Designing a Minibinder for a Pseudomonas PemK/MazF Toxin

The target, a Pseudomonas type II toxin-antitoxin system toxin of the PemK/MazF family: MKKLTTAVDVGQLKQGDIIKLDLDPTVGHEQQDFRPCVVLSVAPWNKAIRGFAFVVPLTNKAHPNPNAEYPALNAEQTDCGIQGTALLDQIRSLDAIGRNGRLVGCVTDQQFIDDLRMAICLIMGVDKSFFAGEES

The starting binder, 66 residues long: SREEDERLRQESVDLIVEGVADDPDMTSDLLIGLLVGMRSGIDSRRLLRAVREIVRDHEAAKRAAQ

This is the structural model for those sequences.
């Protein structure tokens, strides 16, 4: 695993990379979830936004909402044996350096990445008011 | 201000849609990035600067490939 220590390291991440991050707020307690995440942001974003990565967390736990069909990543779809269900409703931009980020490997199956992109686009379409401005 | 934030957001969308129209996959990836950035509380001016940099670099890469 490669530790992400600089904005350049984070800026070299590409869509489909798998990183482990501390996901819990560090409200006096930390590392309950040092979890694998799929980087969804493309390399130009990672370079330009400096130090942040847009990630989708993976979980091995049973899916709490049977009506939400989130893509499941199998270990053979990676170069690093990581697996789990992609929690699309928890996609976040996170400070990868500040959350002890470590590059583990990458998704090797482009279909899985395309499925994630498709699902996120659908979520964006449901929330169209987001681009038209917000009510306060 | 909210009005400025909305203006900056719309400017970012317009730049992506117009600036990378030749690459629909890149267009949707950048719009996803913008959406996620806004939902994560990243400052609208920072997002716009990132978008401007990305679009400028995209145009330069197209020119270099000619």
């Amino acid at each position: 695993m490669k530790k992400l220590t600089t904005a350049v390291d984070v800026g070299q991440l590409k869509q489909g990379d798998i990183i482990k991050l501390d996901l819990d707020p560090t409200v006096g307690h930390e590392q309950q979830d040092f979890r694998p995440c799929v980087v969804l942001s493309v390399a130009p974003w990672n370079k330009a936004i400096r130090g942040f990565a847009f990630v989708v967390p993976l979980t091995n736990k049973a899916h709490p909402n049977p009506n939400a069909e989130y893509p499941a990543l199998n270990a053979e779809q990676t170069d690093c044996g990581i697996q789990g269900t992609a929690l699309l409703d928890q996609i976040r931009s996170l400070d990868a350096i500040g959350r002890n980020g470590r590059l583990v490997g990458c998704v090797t199956d482009q279909q899985f990445i395309d499925d994630l992109r498709m699902a996120i686009c659908l979520i964006m379409g449901v929330d169209k008011s987001f681009f038209a401005g917000e009510e306060s | 201000s909210r009005e400025e934030d909305e203006r900056l957001r719309q400017e970012s969308v317009d730049l992506i849609v117009e600036g990378v129209a030749d690459d629909p996959d890149m267009t949707s990836d950048l719009l996803i990035g913008l959406l996620v950035g806004m939902r994560s509380g990243i400052d609208s001016r920072r997002l716009l600067r990132a978008v401007r940099e990305i679009v400028r670099d995209h145009e330069a890469a197209k020119r270099a490939a000619q």

The site on the target is largely hydrophobic, taking in W45, A48, I49, F52 and F54 along with I120, C121, M124, V126, F130 and F131. Its polar residues include Q15, R50, S93 and R117. The binder meets it mainly through helices 2 and 3. All structures and binding effects here are model predictions, and experiments might show otherwise. Each mutant is compared with its parent, the best design so far.

1. What happens when the binder takes L to K at position 35, R to M at position 46 and E to R at position 53? In the parent, L35 rests on target M124 and F130, R46 touches target F52 and hydrogen-bonds to the backbone of I49 and R50, and E53 meets target A48. Predicted affinity falls sharply. The mutant cannot be placed reliably; a charge on a hydrophobic patch and lost hydrogen bonds may both contribute.

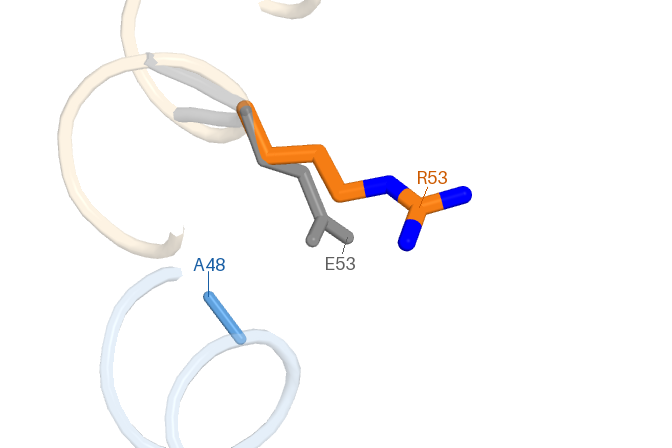
E to R at position 53 near target A48, overlaid on the parent's pose, with the old side chain gray, the new one orange and target residues blue. Throughout, dashed lines are the polar contacts of just the one model drawn; the text goes by what most predictions agree on, which may be fewer bonds.

2. How about D to S at position 25, D to T at position 29 and L to M at position 34? Both aspartates form salt bridges with target R117, D29 also engages target Q15 and V42, and L34 grazes target W45. The predicted loss is large, and no dependable binding arrangement emerges. Removing the negative charges beside R117 is a plausible cause, though the replacements are not tested separately.

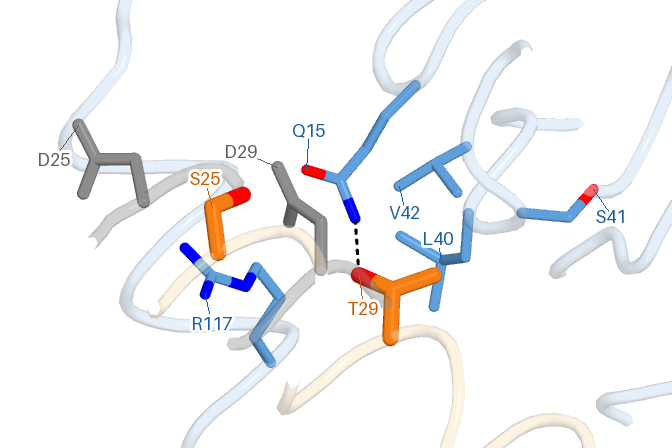
D to T at position 29 and D to S at position 25, with target Q15, V42 and R117.

3. Does it matter if leucine becomes its isomer, with L to I at position 35, against target M124 and F130? The replacement is predicted to impair binding. I35 keeps M124 but trades F130 for target V126. Branching nearer the backbone probably fits this spot less well, despite similar hydrophobicity.

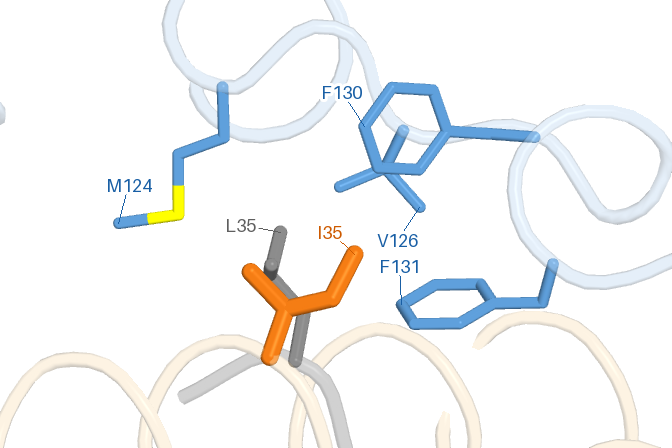
L to I at position 35, with target M124, V126 and F130.

4. What follows from D to E at position 25, S to L at position 28 and I to L at position 32? D25 holds target R117 by a salt bridge and a backbone hydrogen bond, S28 hardly reaches R117, and I32 lies against target I120, C121 and M124. Predicted affinity rises, and this mutant becomes the parent. E25 keeps only the salt bridge, L28 covers target C121, and L32 meets target F54, C121 and V126. Binder A50 also gains target I49. Fuller hydrophobic cover around C121 may explain the gain, but the credit belongs to the set.

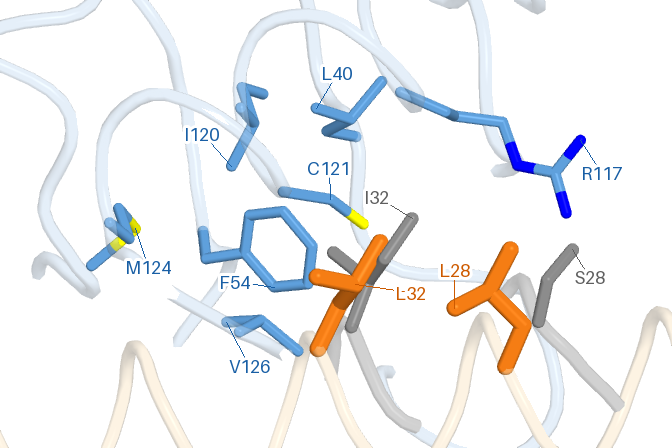
I to L at position 32 and S to L at position 28, with target F54, R117, C121 and V126.

5. What does R to L at position 46 do, given that the arginine touches target F52 and bonds to the backbone of I49 and R50? Predicted affinity is essentially unchanged, and the parent stays. L46 makes no lasting contact with the target, which suggests that the arginine's bonds add little overall, perhaps because water can replace them.

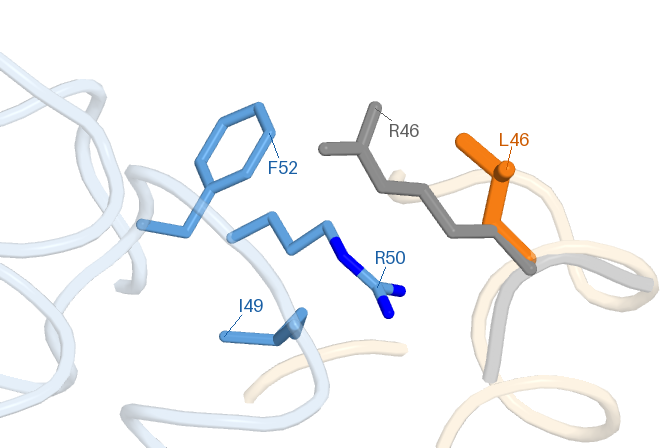
R to L at position 46, with target I49, R50 and F52.

6. How does the binder fare with L to I at position 31, R to W at position 39 and E to Q at position 53? L31 touches target F131, R39 leans on target M124, and E53 meets target A48 and, in this parent, pairs with target R50. The modelled interface deteriorates greatly. I31 shifts to target V126 and F130, W39 stays on M124, and Q53 has no steady partner. Binder L32 and A50 lose target F54 and I49, respectively. The missing salt bridge or the bulky tryptophan could be responsible.

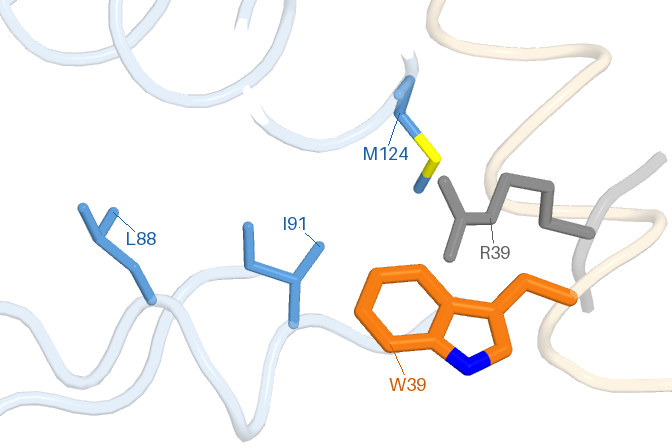
R to W at position 39, with target L88, I91 and M124.

7. What should we expect from E to D at position 25, L to V at position 35 and S to A at position 40? E25 pairs with target R117, L35 contacts target M124 and F130, and S40 hydrogen-bonds to the backbone of target S93. This mutant is expected to be a much weaker binder. D25 retains the salt bridge, but V35 loses F130 and A40 only brushes S93. Those losses probably outweigh the new contacts of binder T27 and L28 with target F131, and of binder L31 with F130.

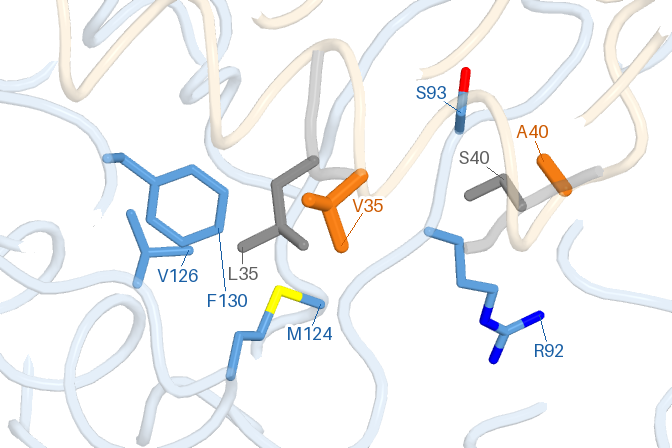
L to V at position 35 and S to A at position 40, with target S93, M124 and F130.

8. What does a charge bring, with L to E at position 32, where leucine sits among target F54, C121 and V126? It brings a large predicted loss. E32 keeps C121 and even forms a salt bridge with target R117, but binder D29 loses its bond to target Q15, and binder L35 and V36 lose some packing. The cost of burying a carboxylate likely exceeds what the ion pair repays.

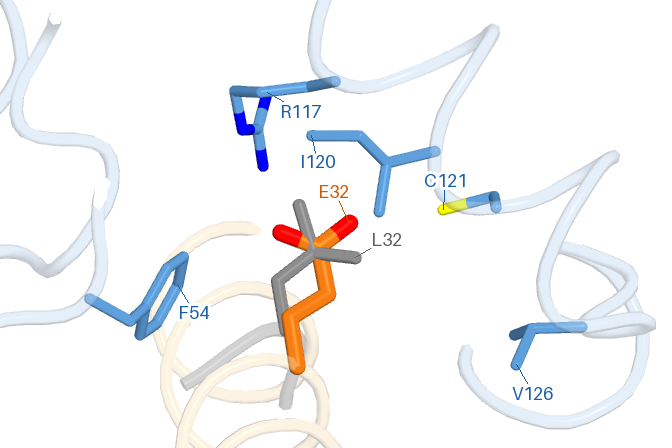
L to E at position 32, with target F54, R117, C121 and V126.

9. And if the charge stays while the length changes, with D to E at position 29? The aspartate hydrogen-bonds to target Q15, touches target V42 and pairs with target R117. Predicted affinity falls steeply. E29 keeps V42 and R117 but loses Q15, so the shorter acid seems to have the geometry to serve both polar partners.

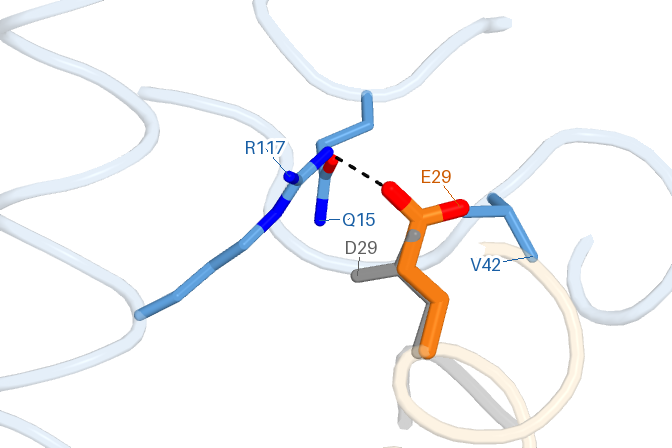
D to E at position 29, with target Q15, V42 and R117.

10. What comes of L to G at position 34, where the leucine only skims target W45? The replacement is predicted to impair binding severely, leaving no reliable placement. So faint a contact does not explain this. Glycine may destabilize helix 2 or remove packing within the binder itself.

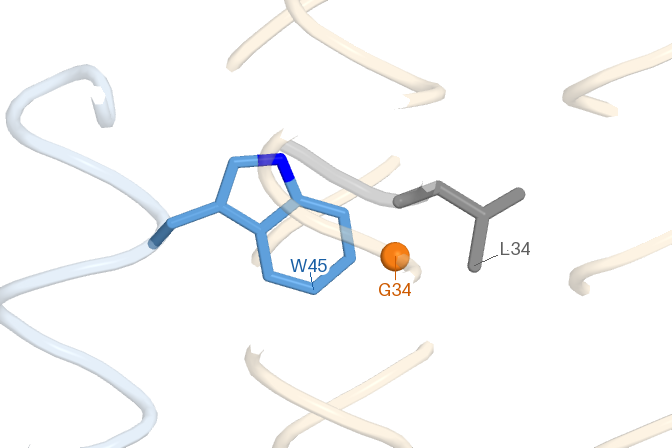
L to G at position 34, with target W45.

11. How is extra bulk received, with A to I at position 50, against target A48 and I49? The modelled interface deteriorates. I50 contacts target W45 and I49, but binder L32 loses target F54, binder I42 loses target F52, and binder R46 loses its bond to target R50. The larger side chain may nudge its neighbours out of place.

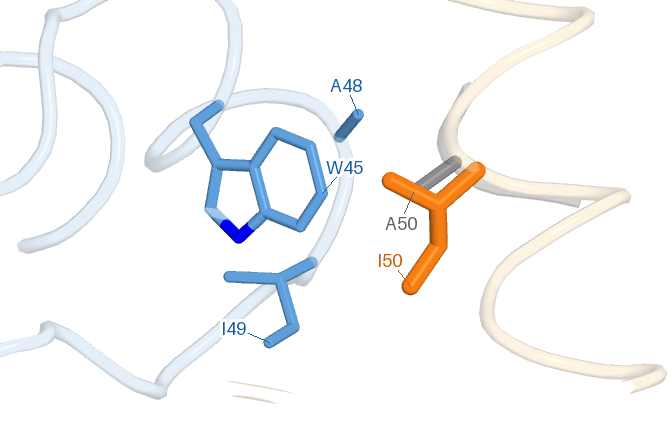
A to I at position 50, with target W45, A48 and I49.

12. What about less bulk, with L to V at position 32, beside target F54, C121 and V126? The mutant is expected to be a weaker binder. V32 touches only target I120, and binder L35 loses target F130, although binder V13, T27 and L31 gain contacts. Valine is probably too short to fill the space that leucine occupies.

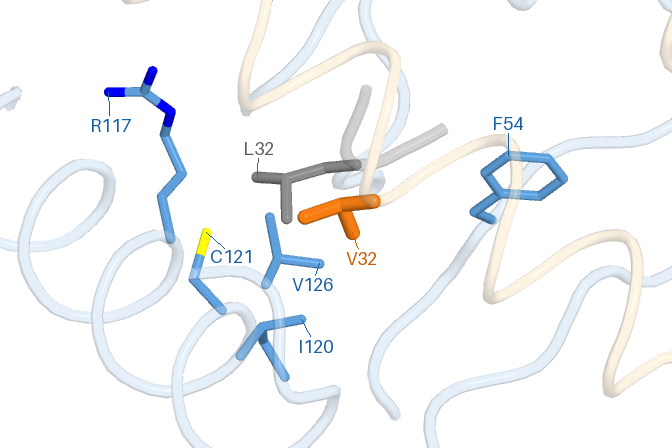
L to V at position 32, with target F54, I120, C121 and V126.

13. What is the effect of G to V at position 33, where glycine lightly touches target W45 and F54? A large predicted loss follows, with no trustworthy model of the complex. Helix 2 probably passes so close to these rings that a side chain of this size has no room.

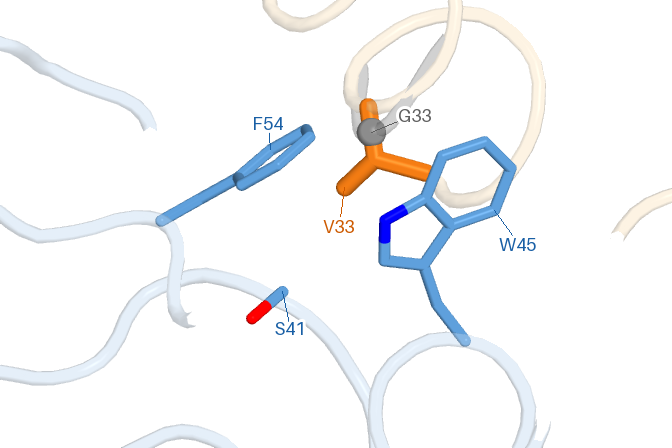
G to V at position 33, with target S41, W45 and F54.

14. Which way does a charge reversal go, with E to K at position 53? The glutamate touches target A48 and forms a salt bridge with target R50. Predicted affinity falls. K53 keeps A48 without the salt bridge, while binder L32 and L35 lose target F54 and F130, respectively. An acid likely suits the neighbourhood of R50 better than another positive charge does.

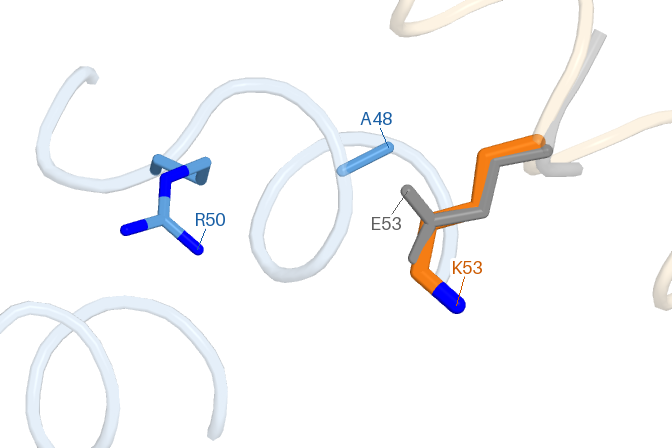
E to K at position 53, with target A48 and R50.

15. Where does L to V at position 31 lead, when the leucine rests on target F131? It is predicted to improve binding, and the mutant becomes the parent. V31 and binder V13 now meet target F130, and binder T27 and L28 take up F131, although binder L32 loses target F54. The smaller residue may let F130 and F131 settle against more of the binder. Isoleucine here also reaches F130 in mutant 6, but the accompanying replacements obscure its effect.

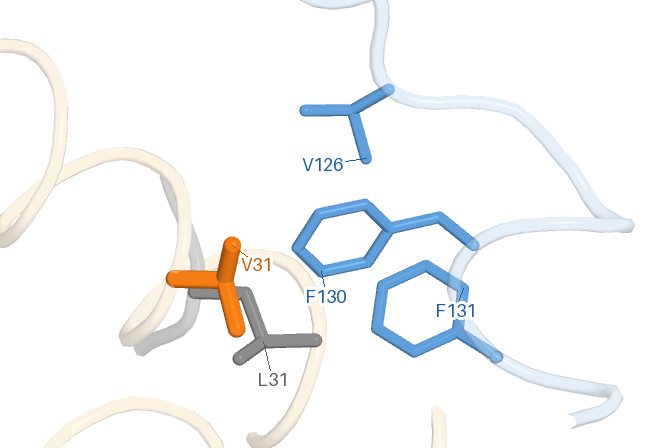
L to V at position 31, with target V126, F130 and F131.

16. What results from G to F at position 33, L to M at position 35 and I to Q at position 54? G33 lies near target W45 and F54, L35 contacts target M124, and I54 nestles against target P44, W45 and A48. Predicted affinity falls a long way, and the binder finds no convincing position. Crowding at position 33 would agree with mutant 13, though the other replacements may contribute.

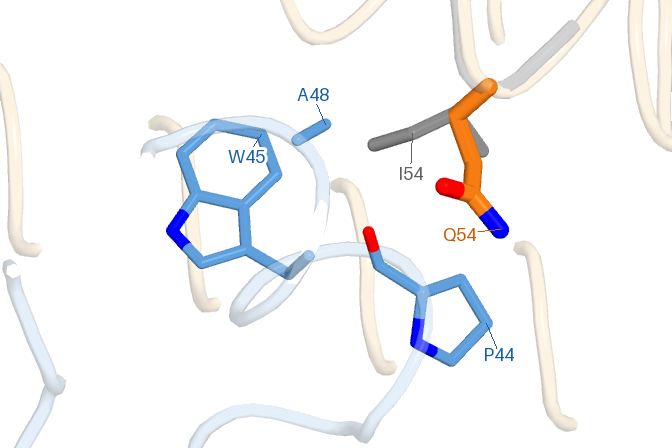
I to Q at position 54, overlaid on the parent's pose, with target P44, W45 and A48.

The best design overall is mutant 15: SREEDERLRQESVDLIVEGVADDPEMTLDLVLGLLVGMRSGIDSRRLLRAVREIVRDHEAAKRAAQ

It carries D to E at position 25, S to L at position 28, L to V at position 31 and I to L at position 32. Its interface is modelled with confidence, and it is expected to be a much stronger binder than the starting design.

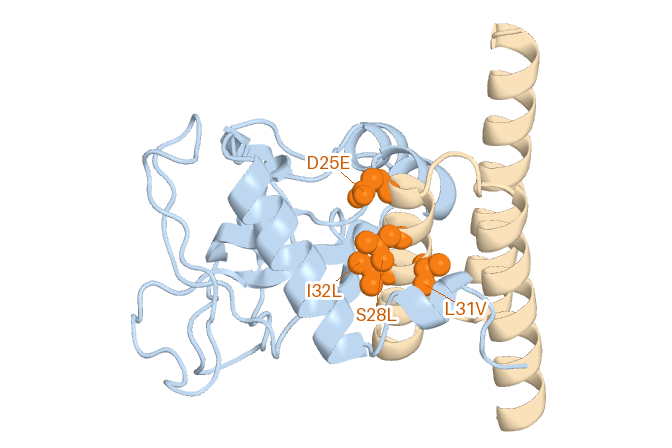
The final complex, with the target pale blue, the binder pale orange and the side chains that differ from the start as orange spheres.

What, then, does this target want? The predictions favor a closely fitted hydrophobic face on binder helix 2, with leucine at positions 32 and 35 and valine at 31, facing target C121, M124, V126 and F130. Leucine at 28 joins that face, though it is never tested alone. On helix 3, small A50 sits against target A48 and I49, while binder L47, V51 and I54 cover target W45. Acids are favored opposite the target's arginines: aspartate specifically at 29 for R117 and Q15, probably an acid at 25 for R117, and glutamate at 53 for R50.

The predictions also favor keeping binder G33 and L34, however little they touch the target. They argue against added bulk at 33 or 50, an acid or a shorter side chain at 32, branching near the backbone at 35, and a positive charge at 53.